User: The target is a BFN domain-containing protein from Eggerthellaceae.

Target sequence: MIPVTVQTLIVSAAPSPSIIVLQPVEEIVQEGKSRIIPIWVGVNEATQMGIALEKARFSRPMTHDLFLDALTNLDAQIDHVVINDVQGATFFARLTLRQHDRLIDLDARPSDALALAVRQKAPIYIEEDVLERASFPYVLRRTEPEASEAELSEFKKFLEGLAPEDFEG

Starting binder: GAEELIEIVELAIEFLESFIENVDSKSREEIREQARILKEWLERLLEEAKEYFKEDENEETYRIFANILIIAEELIKSLLEEYKRQ

Modelled complex:
Amino acid sequence: MIPVTVQTLIVSAAPSPSIIVLQPVEEIVQEGKSRIIPIWVGVNEATQMGIALEKARFSRPMTHDLFLDALTNLDAQIDHVVINDVQGATFFARLTLRQHDRLIDLDARPSDALALAVRQKAPIYIEEDVLERASFPYVLRRTEPEASEAELSEFKKFLEGLAPEDFEG
Amino acid sequence: GAEELIEIVELAIEFLESFIENVDSKSREEIREQARILKEWLERLLEEAKEYFKEDENEETYRIFANILIIAEELIKSLLEEYKRQ
């Protein structure tokens, strides 16, 4: 298991989907260069992550509050989260709880598991094979992107200028 | 506007589809898999954008989709740089 952290979430006051960007903790030391794992999250999941990261004020989901209250009343806590599989663009997570000396594994959506782990400051990991299959080499230019019409226009021109021979092996 | 954003997402999907098809398969399977993941992401982004902007075009939500698309641009460029380096 490789330790990771939540590097970026694009948040909005309005309901919208987003991307959670995970980054291996040891690779952060290499300033501006790291593999990243981008995880698609839907509208409701993005809201939950925004609250957990304290990046925006949202209506908090009652389900996460209820879940954490239940853990506390059962003398349990989140031990860790692992991003343990990817199938296509869909990631899977395992949420491990500790109740006294017992470890209890739950299957969870990455967005739920990550949001709960962030709120509880529990460690987050990714399986090495998932990291190898689903990570991108990335030069971080900014952690909170703000697109402009000019940037979008330039991206469109970039895409229109690409030809198959530009990447023939 | 929303119409241009959708067009850009469609172009990015077309590029990734062509990239996946034309990349040397055996020595570059990891890069191909990364491109497939990014393509499926953009397909989800496209589906959400078409549904969301069908009835309402909120400027704040538009900016969020645009920001996601800029991340995708950075990932596409990074993928191409890694491909050319190998």

All structures and binding outcomes here are computed predictions, with no laboratory measurement behind them.

The first candidate is Glu74Val, in the binder's third helix, where the glutamate lies against target Tyr138 and hydrogen-bonds to it. What happens?

Expert: It is predicted to bind far worse, so the starting binder remains the reference, the design each candidate is built on and compared with. Valine still touches Tyr138 but offers no polar group, and its branched shape suits helices poorly. Either could contribute.

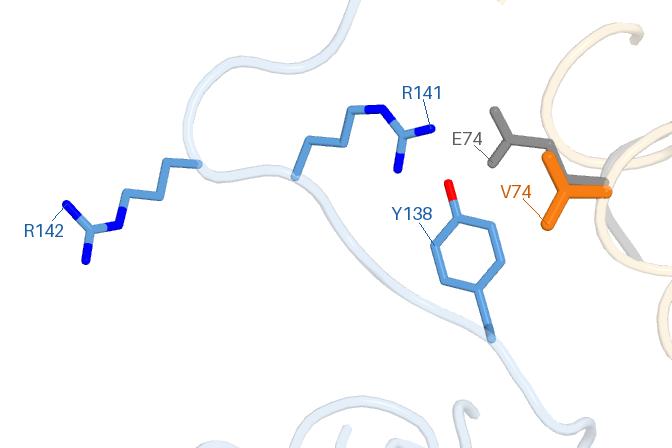
Glu74Val near target Tyr138, Arg141 and Arg142, with the old side chain gray, the new one orange and target residues blue. The close-ups each come from a single predicted structure, whose polar contacts are dashed; some don't hold up in repeat predictions, and the text doesn't count them.

User: What about Thr61Phe? This helix 3 threonine only grazes target Ala14, Pro15 and Ser16.

Expert: The calculation strongly disfavors it, and the binder can no longer be placed reliably. There may be too little room for an aromatic ring beside that target loop.

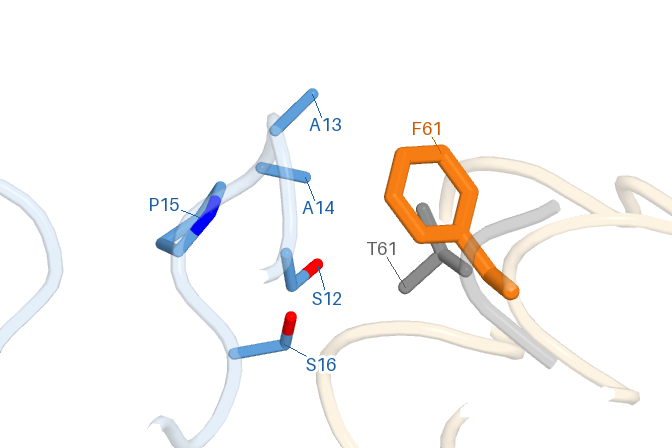
Thr61Phe beside the target loop from Ser12 to Ser16.

User: Glu48Arg reverses a charge in helix 2, where the glutamate rests on target Pro17 and Trp40. How does it fare?

Expert: It is predicted to diminish binding sharply. No dependable arrangement of the complex emerges, so it is unclear whether arginine's length or its charge is responsible.

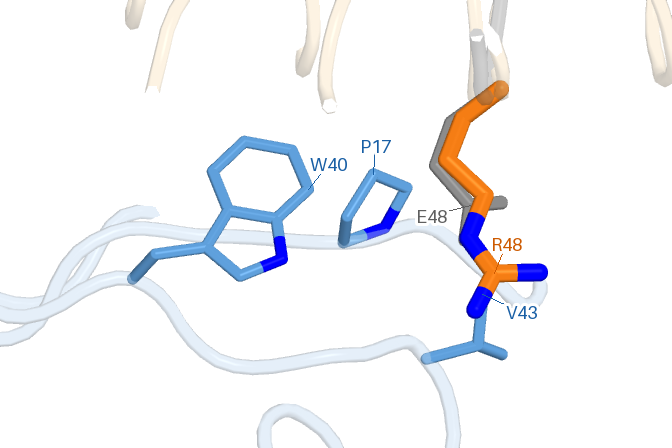
Glu48Arg laid onto the earlier design's pose, near target Pro17, Trp40 and Val43.

User: Suppose Tyr52Leu in helix 2 comes with Ile64Tyr in helix 3. Tyr52 skims target Pro15, while Ile64 contacts target Ile10, Ser12 and Ser16.

Expert: The modelled interface deteriorates. Leu52 meets target Pro15 and Ser16. Tyr64 hydrogen-bonds to the backbone of target Pro17 but leaves Ile10, and binder Arg44 loses its hydrogen bond to target Thr90. Those losses may outweigh the gains, though neither edit can be singled out.

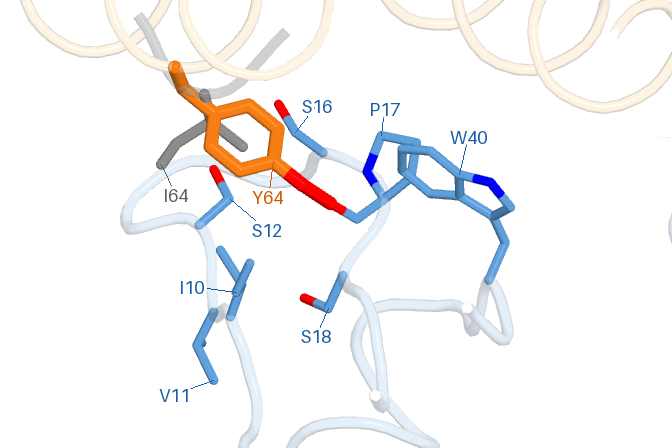
Ile64Tyr among target Ile10, Ser12, Ser16 and Pro17.

User: In helix 1, Phe15 sits against target Leu159, Leu162 and Phe167. What does Phe15Ile do?

Expert: It is predicted to be harmless, with no real gain, so the reference stays. Isoleucine reaches the same partners, suggesting that this hydrophobic patch does not require a ring.

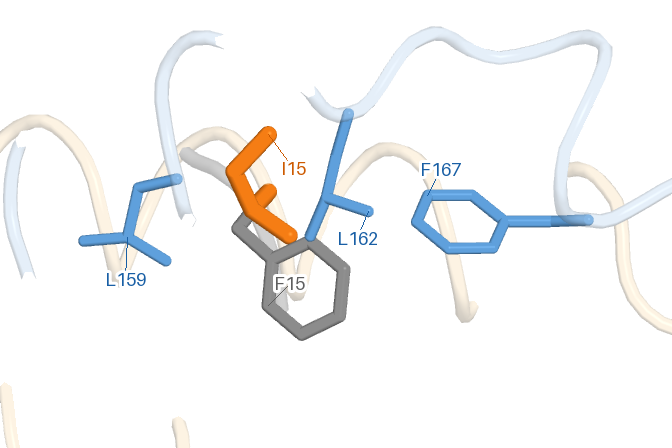
Phe15Ile with target Leu159, Leu162 and Phe167.

User: And Ala12Val with Glu40Arg? Ala12 in helix 1 touches target Leu159. Glu40 in helix 2 lies on target Gly88 and Ala89, hydrogen-bonding to the latter's backbone.

Expert: This pair is predicted to bind much worse, and its position on the target becomes uncertain. Valine might crowd a tight spot, or arginine might disrupt the loop contact.

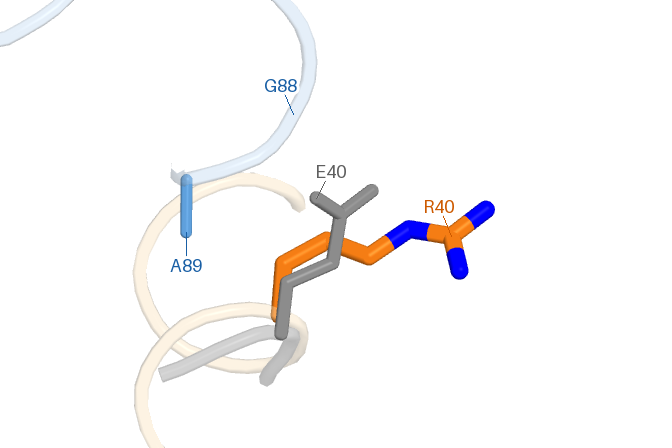
Glu40Arg beside target Gly88 and Ala89.

User: How about Ile68Val and Glu73Gln, both in helix 3? Ile68 contacts target Ile10, Ser18 and Ile19, and Glu73 leans on target Phe155.

Expert: Together they are predicted to be harmful. Gln73 keeps its partner, whereas Val68 retains only Ile19. Looser hydrophobic packing from the shorter valine is a plausible cause, but the glutamine could also matter.

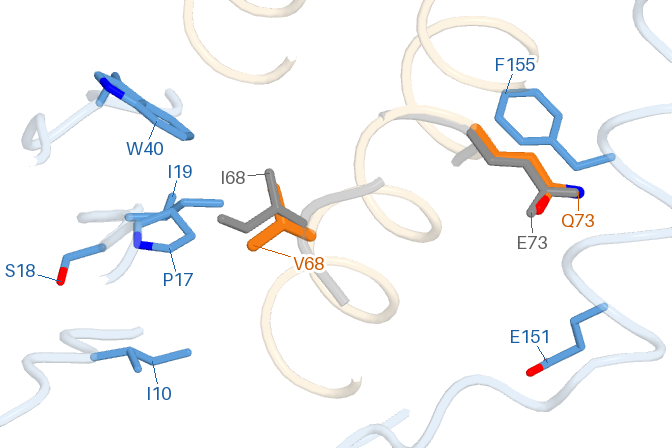
Ile68Val and Glu73Gln with target Ile10, Ser18, Ile19 and Phe155.

User: Another candidate combines Gly1Lys and Tyr62Val. The terminal glycine brushes target Glu149, to which Tyr62 in helix 3 hydrogen-bonds.

Expert: It is disfavored by the calculation. Lys1 hardly reaches Glu149 despite its opposite charge, and Val62 has no lasting contact with the target. The tyrosine's hydrogen bond seems to go uncompensated.

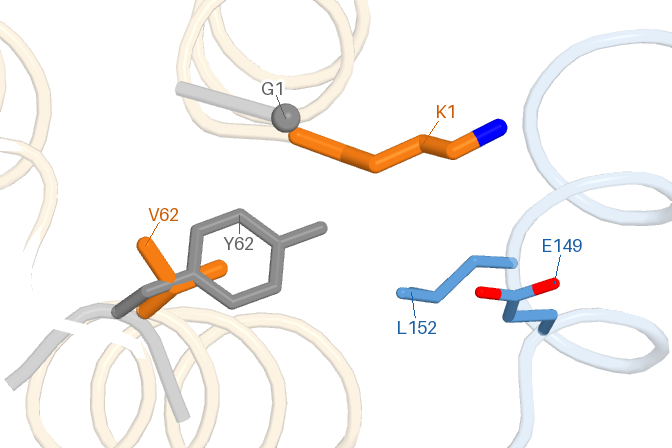
Tyr62Val and Gly1Lys near target Glu149 and Leu152.

User: What of Glu60Pro, early in helix 3, where the glutamate touches target Ser12?

Expert: Predicted binding is worse. Proline makes no stable target contact, and binder Ile64 and Asn67 both slip off target Ile10. Its rigid ring may shift the start of the helix.

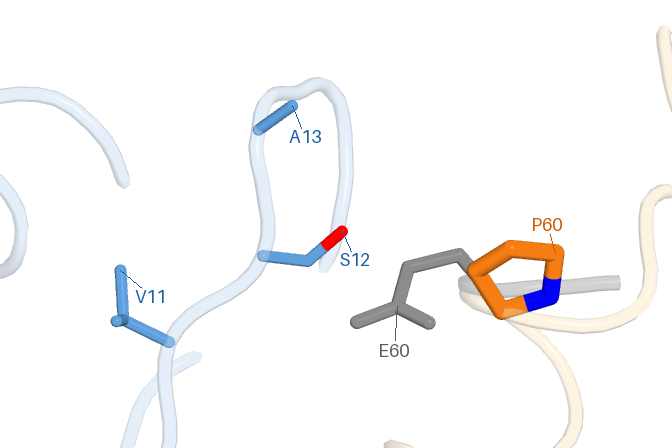
Glu60Pro beside target Val11, Ser12 and Ala13.

User: Leu38 in helix 2 rests against target Phe136. What follows from Leu38Asp?

Expert: The edit is predicted to be very harmful, leaving no trustworthy placement of the binder. Burying a short, charged side chain against an aromatic ring probably costs both packing and favorable contact with water.

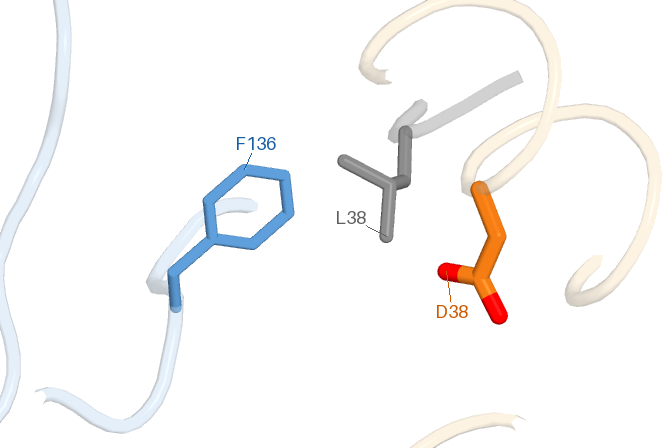
Leu38Asp next to target Phe136.

User: What about Asn22His with Glu74Asn? Asn22 in helix 1 touches target Phe167, and Glu74 has its hydrogen bond to target Tyr138.

Expert: This candidate is predicted to bind better and becomes the reference, carrying both edits forward. His22 lies against target Pro164. Asn74 still touches Tyr138 without the hydrogen bond, and binder Ile71 gains contact with target Leu9 and Tyr138. That bond therefore looks dispensable, and valine's earlier trouble may lie in its shape or lack of polarity. Neither edit can take the credit alone.

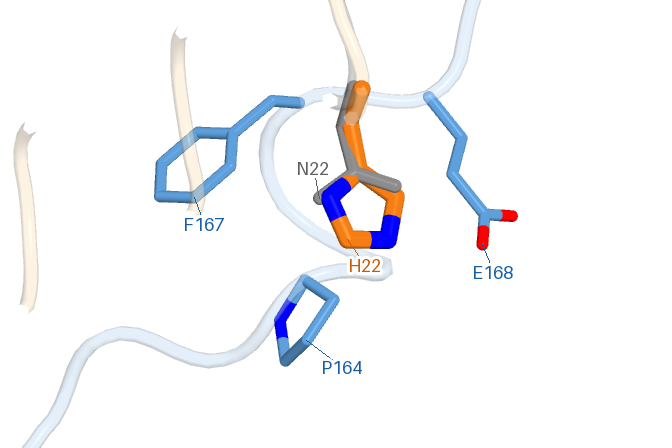
Asn22His near target Pro164, Phe167 and Glu168.

User: Leu75 in helix 3 nestles among target Pro38, Phe136 and Tyr138. How does Leu75Ile compare?

Expert: The modelled interface improves, making this the new reference. Isoleucine keeps both aromatic partners and trades Pro38 for target Ile36. Elsewhere, binder Ser18 and His22 reach target Phe167, and binder Ile37 reaches Phe136. Branching closer to the backbone may fit this hydrophobic strand surface more snugly.

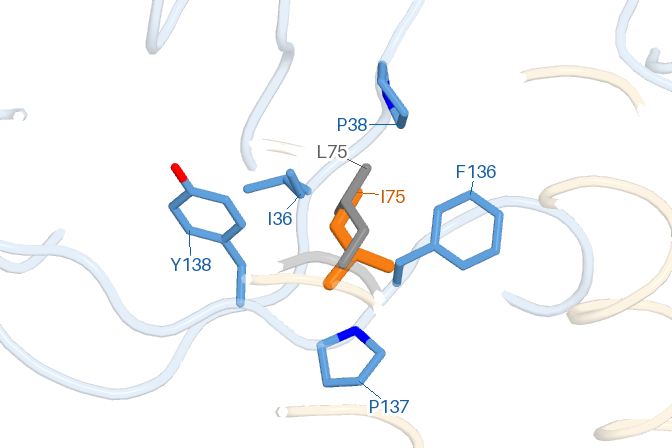
Leu75Ile among target Ile36, Pro38, Phe136 and Tyr138.

User: Consider Arg44Pro with Glu55Arg. Arg44 in helix 2 lies on target Trp40, while Glu55 sits in a loop with no regular target partner.

Expert: The pair is predicted to diminish binding greatly. Neither new residue holds on to the target, and binder Ile37 and Glu40 lose contacts too. Proline probably distorts helix 2, although its effect is not isolated.

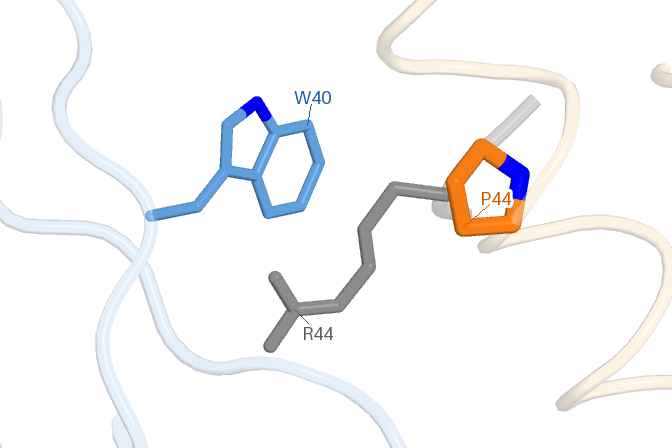
Arg44Pro beside target Trp40.

User: What does Glu73Gly do? In the reference, this glutamate rests on target Phe155, close to the like charge of target Glu151.

Expert: The modelled interface deteriorates badly. Glycine scarcely reaches Phe155, and some helix 1 contacts disappear. Lost packing and a more flexible helix likely outweigh any relief from charge repulsion.

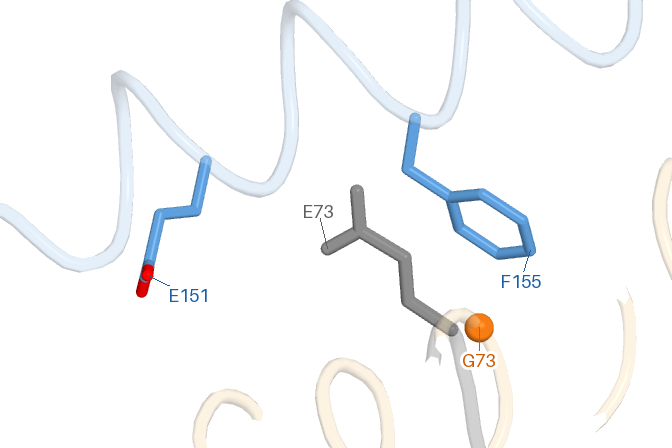
Glu73Gly with target Glu151 and Phe155.

User: And Glu73Ala at that same site, together with Asn67Ser? Asn67, also in helix 3, hydrogen-bonds to the backbone of target Ala147.

Expert: This is predicted to bind worse. Ala73 keeps the Phe155 contact, which may explain why the drop is smaller than with glycine. Ser67 only skims target Ile10 and Ala147, apparently too short for the hydrogen bond. Either edit could carry the cost.

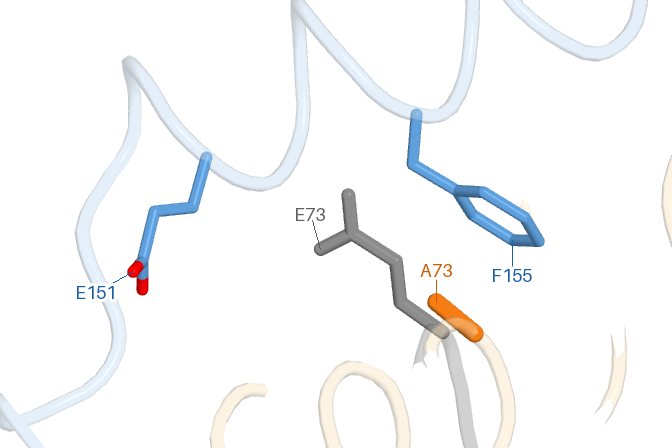
Glu73Ala with target Glu151 and Phe155.

User: How about Asp24Asn and Ile37Arg? Asp24 is a loop residue without a steady target partner. Ile37 in helix 2 contacts target Gly88, Arg133, Ala134 and Phe136.

Expert: Predicted binding is about the same, and the reference stands. Asn24 remains unengaged. Arg37 gives up Gly88 and Ala134 but lies along Arg133 and Phe136 and hydrogen-bonds to the Arg133 backbone, perhaps an even exchange.

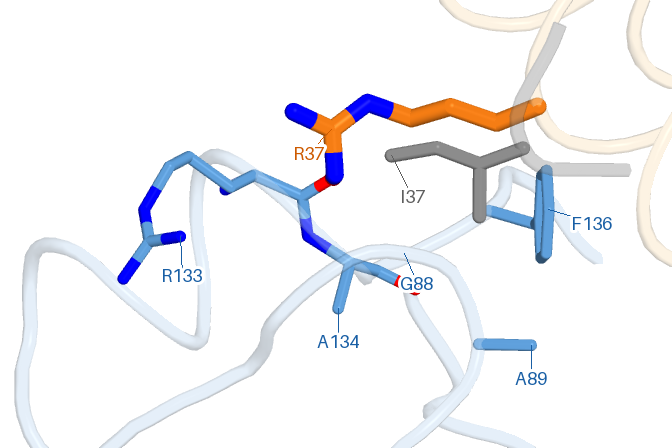
Ile37Arg near target Gly88, Arg133, Ala134 and Phe136.

User: What if Ile37Arg comes with Leu11Met instead? Leu11 in helix 1 touches target Lys156, Leu159 and Glu160.

Expert: The calculation shows no clear preference, so neither edit is kept. Methionine reaches the leucine's partners, and Arg37 repeats its backbone bond. A flexible hydrophobic chain seems an adequate substitute at binder position 11.

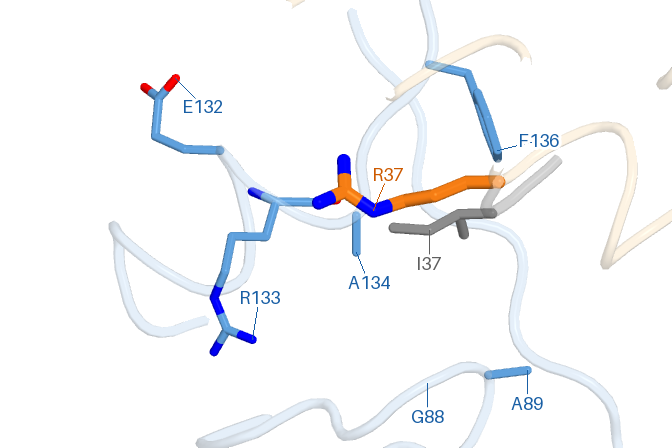
Ile37Arg with target Glu132, Arg133 and Phe136.

User: And Ile37Arg with Glu82Asp, where the helix 3 glutamate touches target Pro137?

Expert: The pair is predicted to be harmless without helping, and the reference is unchanged. Asp82 swaps Pro137 for a salt bridge with target Lys33, and Arg37 behaves as before. Binder Glu40 loses its hold on target Gly88 and Ala89, possibly offsetting the gains.

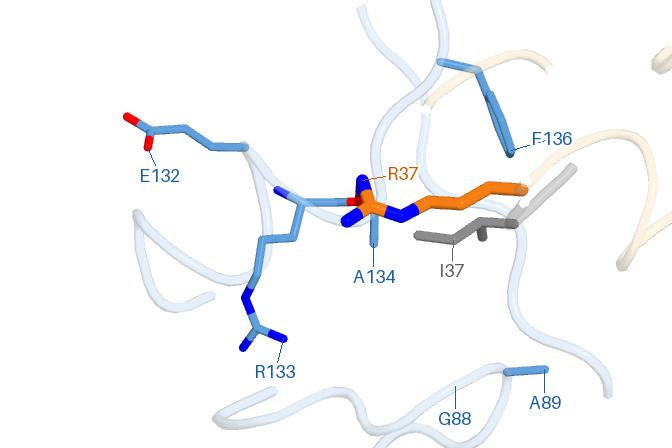
Ile37Arg beside target Gly88, Ala89, Arg133 and Phe136.

User: Which design is best overall?

Expert: The one carrying Asn22His, Glu74Asn and Leu75Ile, which is predicted to bind far better than the start and has a confidently modelled interface.

Its sequence: GAEELIEIVELAIEFLESFIEHVDSKSREEIREQARILKEWLERLLEEAKEYFKEDENEETYRIFANILIIAENIIKSLLEEYKRQ

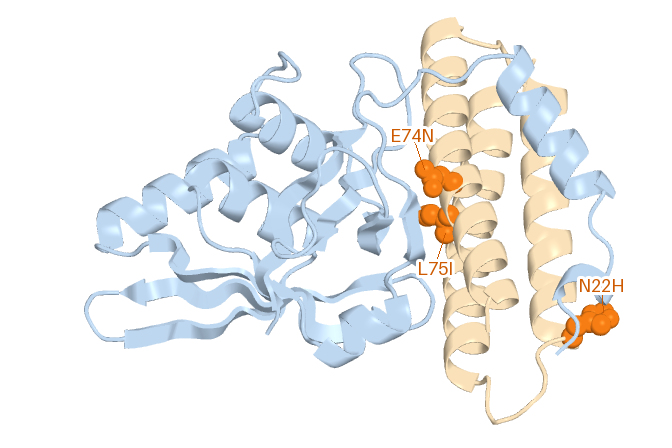
The whole final complex, with the target pale blue, the binder pale orange and side chains that differ from the start as orange spheres.

User: What does this target want from a binder?

Expert: The predictions favor close hydrophobic packing from all three helices. Binder Leu38 and Ile75 cover target Phe136, with isoleucine preferred to leucine at 75. Binder Ile64 and Ile68 cover target Ile10, while binder Trp41, Arg44 and Leu45 gather around target Trp40. Along the target stretch from Lys156 to Phe167, binder positions 11 and 15 accept more than one hydrophobic shape.

Around that core, they favor histidine at 22 paired with asparagine at 74. In the best design, His22 meets target Pro164 and Phe167, and Asn74 touches target Tyr138 while hydrogen-bonding to the backbone of target Val139. Binder position 73 appears to need a side chain that reaches target Phe155, and 37 takes isoleucine or arginine.

The predictions argue against aspartate at binder position 38, phenylalanine at 61, arginine at 48, valine at 74, and proline or glycine at the helical sites tried. Shortening the side chains at 62, 67 or 68 also looks unfavorable, though that evidence comes only from paired edits.